# Interface swaps in a minibinder against a Glycomyces chagasin-domain protein

The target was the proteinase inhibitor I42 chagasin domain-containing protein from Glycomyces.

Target sequence: MRRAALAIASLLAVSGCSMPDVTVAHDAGSATVAVGETLRVDFGEVNPSVGDNWFLVGEPDAAVLTEVGSETEEVSDCDGTGCPAELTWDFEAVGEGETTLVFQYCFRTGPEDCVGDSNDGPAPAPVELTVQVTGA

Starting binder: QRKRRIGPENLEEFVPEIRRLIEEYIRENVTEKEIRYLPLYYAHQILMYIKDYYDRQGIEVDEREVGKFVKRYIKENYLRQ

Folding the sequences together gives this model.
Amino acid sequence: MRRAALAIASLLAVSGCSMPDVTVAHDAGSATVAVGETLRVDFGEVNPSVGDNWFLVGEPDAAVLTEVGSETEEVSDCDGTGCPAELTWDFEAVGEGETTLVFQYCFRTGPEDCVGDSNDGPAPAPVELTVQVTGA
Amino acid sequence: QRKRRIGPENLEEFVPEIRRLIEEYIRENVTEKEIRYLPLYYAHQILMYIKDYYDRQGIEVDEREVGKFVKRYIKENYLRQ
């Protein structure tokens, strides 16, 4: 009787990790989350088909914050390729502390040979986001 | 004169040739690292390559259906680890 109810509730709680607890813009400078929370970094609209890309080039201290992953959501009426999309990047707060994420915009390149535009101009400055993780 | 068309109703007929064109483009133009960094950019470039190939033969390509196929192909064959 007692254990069957707990098993059902535990299963449902595990499946609820699809929504972030805190959302900030990629250029917010700082963010604060609690241990156990999910931080979403919102890059807004990009067009990866024409070459707009962001990369995580400064990884967080894994004892504080872990990368869950990025998602590129093309517009719902996308007709093949060439479409704009919304870019987000999710992280999980795993321990109290402070860590810095570093994001790099690159146009049509990876991060190792990054250029900032179609004329092979210099890459823009990396964007830093300092994340404070507080106790639960 | 009717223009021939690759669309949802006959896409499977063209799949073997489309797969060959994808692999030809990748072999000649892209490293494996580049396609992992820029999968949607190269999906778009590959779709344009496929469209040009069929346009030279008077065949119109449904960009929605063939574009979806190219994106799925890249995801399944180049992005899975």

All structures and outcomes here were predicted by computation, and none was measured in an experiment.

## The surfaces around target T81, F55 and P48

Trial 1 made the binder swaps L47Y+G67Y+K71Y. L47 in helix 3 rested on target T81. In helix 4, G67 grazed target G80 and T81, while K71 formed a salt bridge with target E74, hydrogen-bonded to the G80 backbone and touched T81. Predicted binding was far weaker than for the starting design, which remained the running best. No reliable pose emerged, possibly because three added rings crowded one target loop.

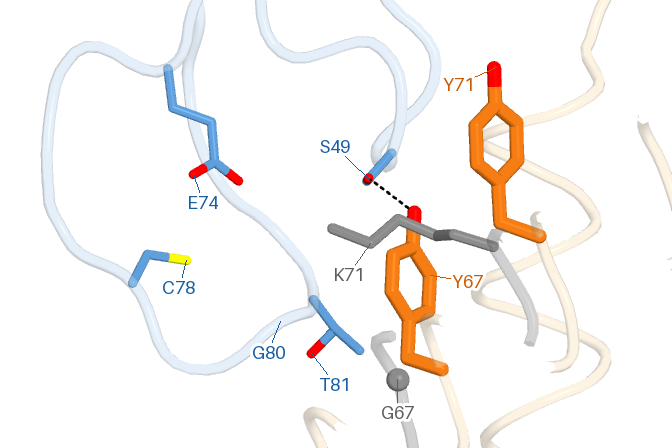
K71Y and G67Y near target E74, G80 and T81, with old side chains gray, new ones orange and target residues blue. Dashes in these pictures mark polar contacts in a single prediction; a bond that most other predictions lack is treated as absent in the text.

Trial 2 introduced Y37S+E63N. Y37 in helix 2 lay against target F55, G110 and P111, and E63 in helix 4 skimmed target D79 and G80. The modelled result was essentially no change in binding, and neither swap was kept. S37 only brushed F55, and N63 settled against D79 as binder R64 lost its hold there. The ring at 37 thus appeared dispensable in this setting.

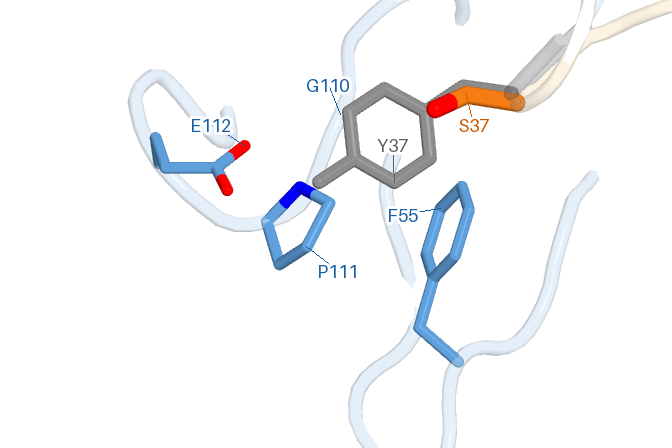
Y37S beside target F55, G110 and P111.

Trial 3 placed L40I+L47H in helix 3, where L40 contacted target P48 and E74, and L47 met target T81. Predicted binding was enhanced, and this variant became the running best. I40 touched target P48, S49 and T72, and H47 added a hydrogen bond to T81, although binder R64 lost its packing against target D79. A polar partner for threonine, the fit of a β-branched side chain, or both may have helped.

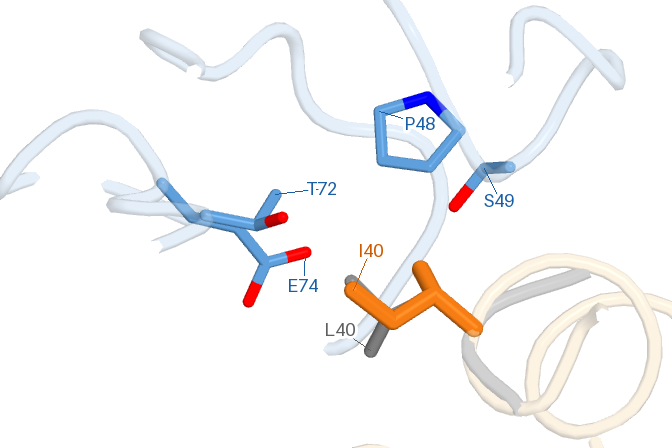
L40I among target P48, S49, T72 and E74.

Trial 4 tested I40L+A43F in the same helix. I40 sat against target P48, S49 and T72, while A43 just reached target T81. Against the running best, the computed outcome was strongly negative for binding, with no dependable pose. Leucine had been accommodated in the starting design, so the bulky F43 was the likelier cause.

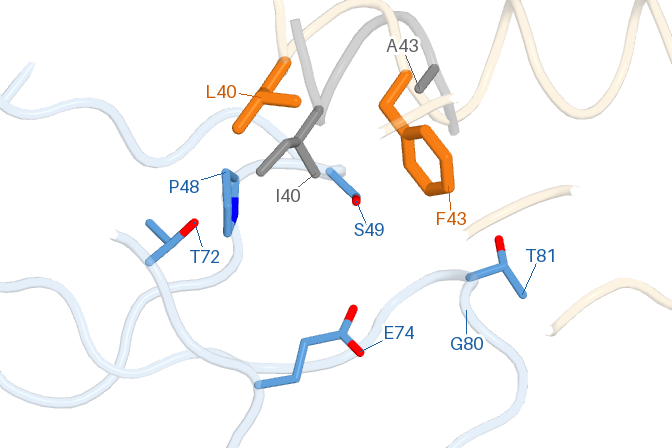
I40L and A43F near target P48, T72 and T81.

## Contacts with the target's C78–G82 and R108–E112 loops

Trial 5 combined L38R+Q45A+G67A. L38, in the loop before helix 3, contacted target N53, R108 and T109. Q45 in helix 3 grazed target S49, and G67 bordered target G80 and T81. The set was predicted to disfavor binding heavily, and the binder's placement became uncertain. Repulsion between R38 and target R108, or crowding at 67, could have contributed.

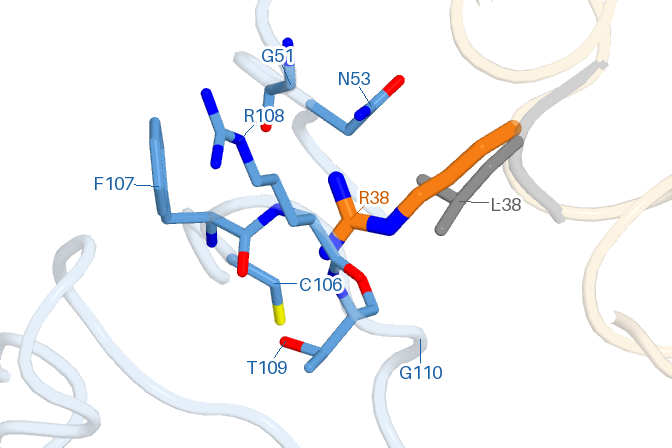
L38R, laid onto the earlier design's pose, near target N53, R108 and T109.

Trial 6 made M48L+R64H+G67P. M48 in helix 3 lightly touched target T81, R64 in helix 4 formed a salt bridge with target D79, and G67 adjoined target G80 and T81. Predicted binding fell far below the running best. No clear pose was found, but proline may have distorted helix 4, and histidine would be a poor substitute for arginine's charge.

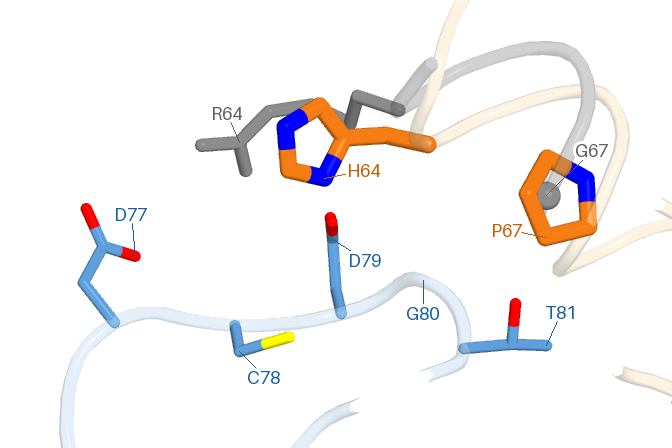
R64H and G67P beside target D79, G80 and T81.

Trial 7 paired G67L+K68R in helix 4. Both original residues skimmed target G80, and G67 also reached T81. Modelled binding strength was much lower than for the running best. L67 pressed against T81 and binder Y41 gained target G51, but binder H44 and H47 lost their hydrogen bonds to T81, and H44 left target G82. The larger residue at 67 probably pushed this loop away from the histidines.

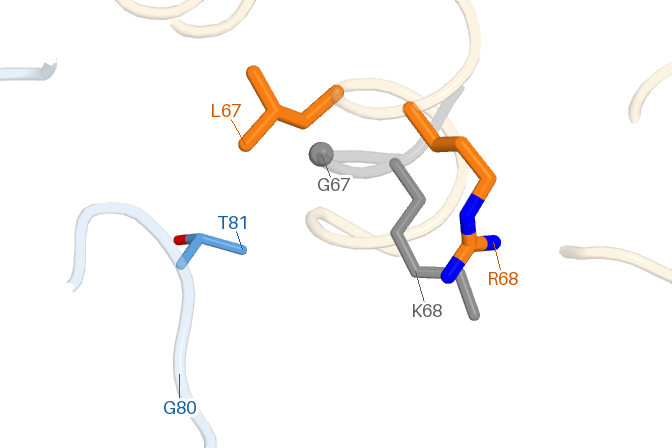
G67L and K68R beside target G80 and T81.

Trial 8 introduced K33R+E63P. K33 in helix 2 formed a salt bridge with target E112, and E63 lay at the edge of target D79 and G80. The prediction was for little change in binding, so the running best stood. R33 retained the bridge and P63 remained peripheral, consistent with either basic residue serving at 33.

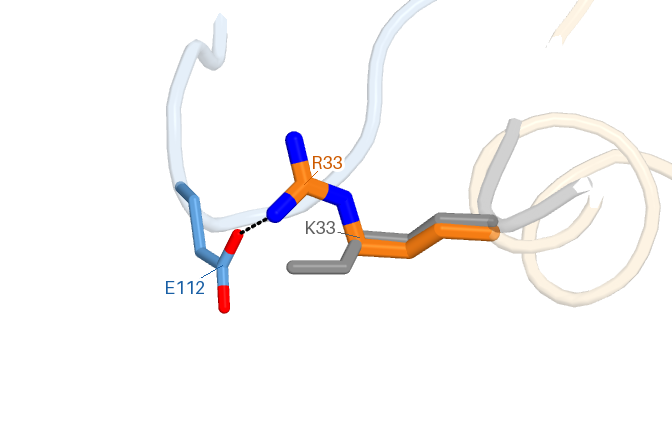
K33R opposite target E112.

Trial 9 tested E63Q+R64L+K71A. E63 grazed target D79 and G80, R64 paired with D79, and K71 engaged target E74, G80 and T81. Predicted binding was sharply diminished, and no trustworthy pose remained. Removing both positive charges that faced these acidic residues was a plausible cause.

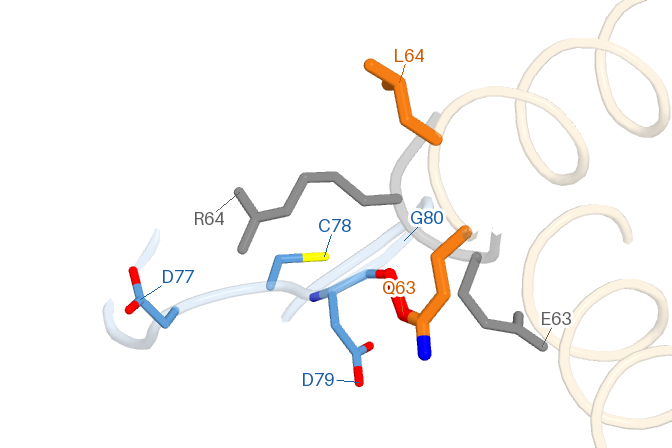
R64L and E63Q near target C78, D79 and G80.

## The junction of binder helices 2 and 3

Trial 10 combined I40F+Y41W+H47L in helix 3. I40 met target P48, S49 and T72, Y41 leaned on target V50 and R108, and H47 hydrogen-bonded to target T81. The computed effect on binding, relative to the running best, was strongly negative. The pose was unresolved, leaving oversized rings and the loss of histidine's hydrogen bond as possible explanations.

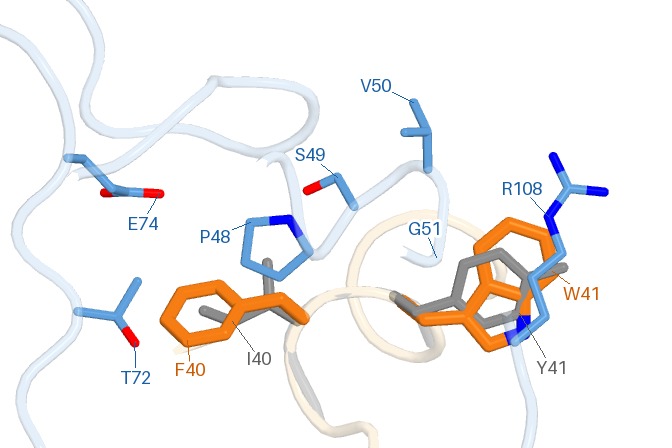
Y41W and I40F near target P48, V50 and R108.

Trial 11 made L38N+I40L+R64Q. L38 touched target N53, R108 and T109, I40 touched target P48, S49 and T72, and R64 paired with target D79. Together the swaps had a roughly neutral influence on predicted binding and were not kept. N38 hydrogen-bonded to the T109 backbone, the backbones of binder Y37 and Y41 bonded to N53 and P48 respectively, and Y41 reached target G51. However, Q64 lost the salt bridge and L40 traded S49 and T72 for target E74, so gains and losses may have cancelled.

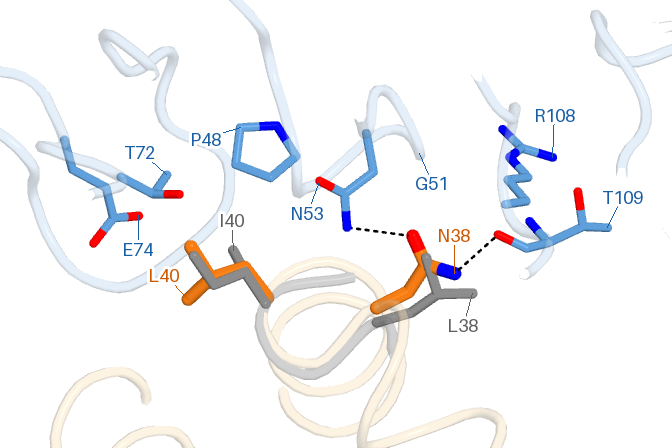
L38N and I40L near target P48, N53, R108 and T109.

Trial 12 introduced L38K+G67S, with L38 again facing target N53, R108 and T109, and G67 skirting target G80 and T81. The prediction placed its binding far below the running best and gave no settled pose. As in trial 5, a positive charge near R108 or a side chain at 67 may have been responsible.

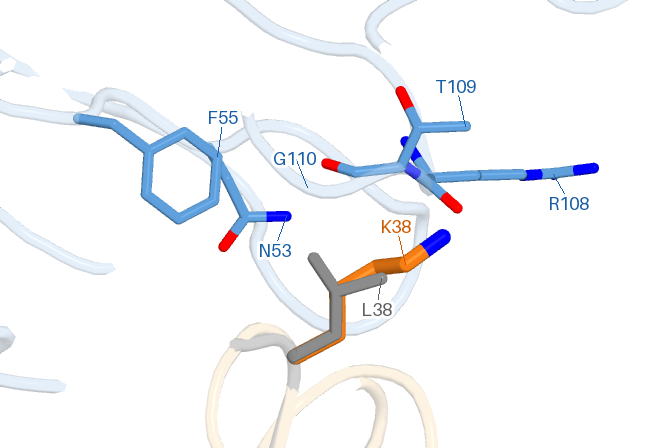
L38K, laid onto the earlier design's pose, near target N53, R108 and T109.

Trial 13 tested Y37R+I40S. Y37 covered target F55, G110 and P111, and I40 covered target P48, S49 and T72. Expected binding strength was far lower than for the running best. R37 gained a salt bridge to target E112 but lost P111, while S40 retained only P48. Since trial 2 had tolerated removal of the ring, reduced packing at 40 was a likely contributor, though arginine may also have carried a cost.

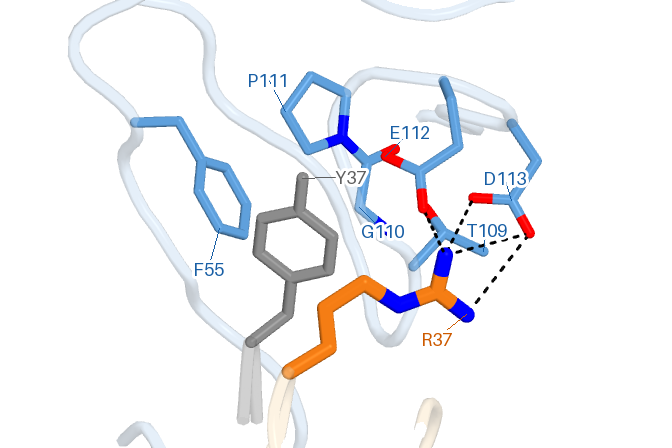
Y37R beside target F55, G110, P111 and E112.

Trial 14 combined L38N+E63D+K68R. L38 contacted target N53, R108 and T109, E63 brushed target D79 and G80, and K68 brushed G80. The modelled result was improved binding, and all three swaps entered the running best. N38 kept R108 and hydrogen-bonded to the T109 backbone. The backbone bonds from binder Y37 to target N53 and from binder Y41 to target P48 reappeared, as did Y41's contact with target G51. D63 and R68 stayed peripheral, suggesting that asparagine helped seat the loop, although no variant isolated it.

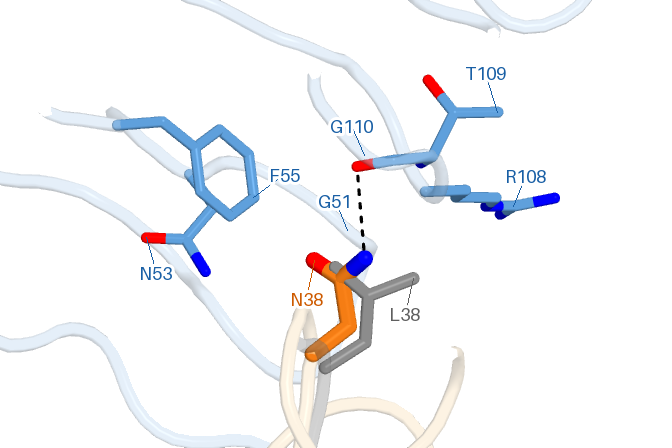
L38N among target G51, N53, R108 and T109.

Trial 15 made N38R+K71Q. N38 engaged target R108 and T109, while K71 held target E74, G80 and T81. Computed binding was greatly diminished, with no credible pose. Arginine may have been repelled by R108, and glutamine could not preserve the salt bridge to E74.

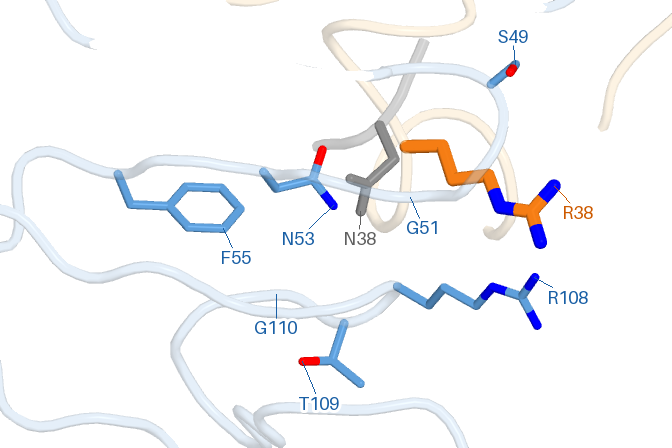
N38R near target N53, R108 and T109.

Trial 16 placed I40T+Y42S in helix 3. I40 now rested on target P48 and S49, and Y42 just reached target R108. Compared with the running best, the computed outcome was negative for binding. T40 kept both partners, S42 had no persistent contact, and binder N38 gained a hydrogen bond to target N53. These contacts did not readily explain the decline.

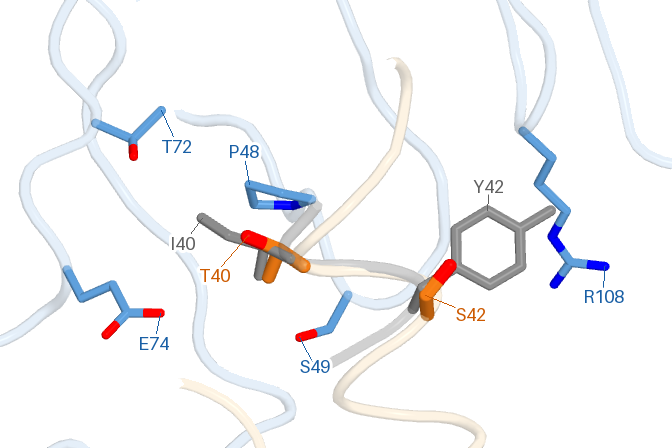
I40T and Y42S near target P48, S49 and R108.

Trial 17 introduced Y37F+R68K. Y37 lay on target F55, G110 and P111 with its backbone bonded to target N53, and R68 skimmed target G80. The pair was predicted to be about neutral for binding and was not kept. F37 preserved the ring contacts without the N53 bond, suggesting that the tyrosine hydroxyl mattered little.

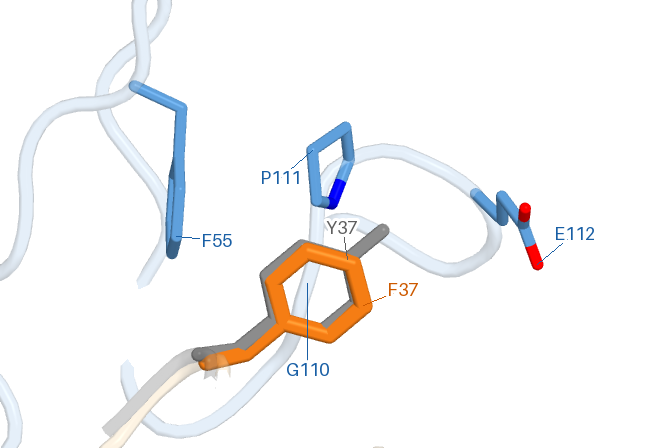
Y37F beside target F55, G110 and P111.

## The whole interface

The best design overall came from trial 14 and carried L38N+L40I+L47H+E63D+K68R. Its interface was confidently modelled, and its predicted binding was far better than that of the starting design.

Final binder: QRKRRIGPENLEEFVPEIRRLIEEYIRENVTEKEIRYNPIYYAHQIHMYIKDYYDRQGIEVDDREVGRFVKRYIKENYLRQ

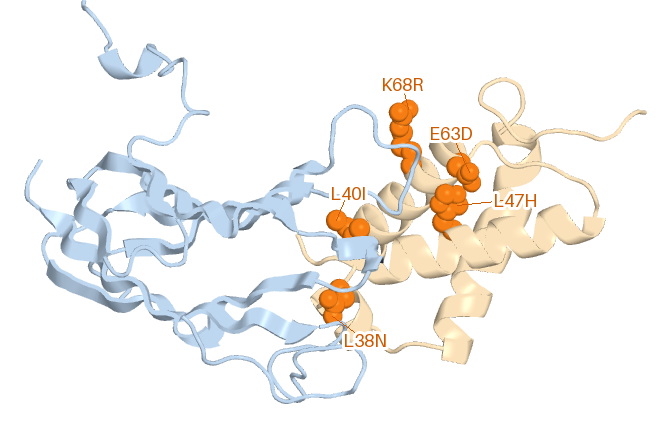
The final complex, with the target pale blue, the binder pale orange and side chains that differ from the start as orange spheres.

The predictions favored a binder that held target T81 through hydrogen bonds from H44 and H47, with glycine at 67 apparently leaving room for that loop. They also favored neutral, polar asparagine at 38 against target R108 and T109, a medium-sized hydrophobic residue such as isoleucine at 40 against target P48 and S49, and retention of Y41 against target V50, G51 and R108. Basic side chains at binder positions 33, 64 and 71 complemented target E112, D79 and E74. Position 63 accepted varied residues, 68 took lysine or arginine, and 37 tolerated serine or phenylalanine.

The predictions disfavored variants with any tested replacement of binder G67 or K71, a positive charge at 37 or 38, small polar residues at 40, or larger rings at 40, 41 or 43. Every trial combined swaps, so these preferences for individual positions remained inferences.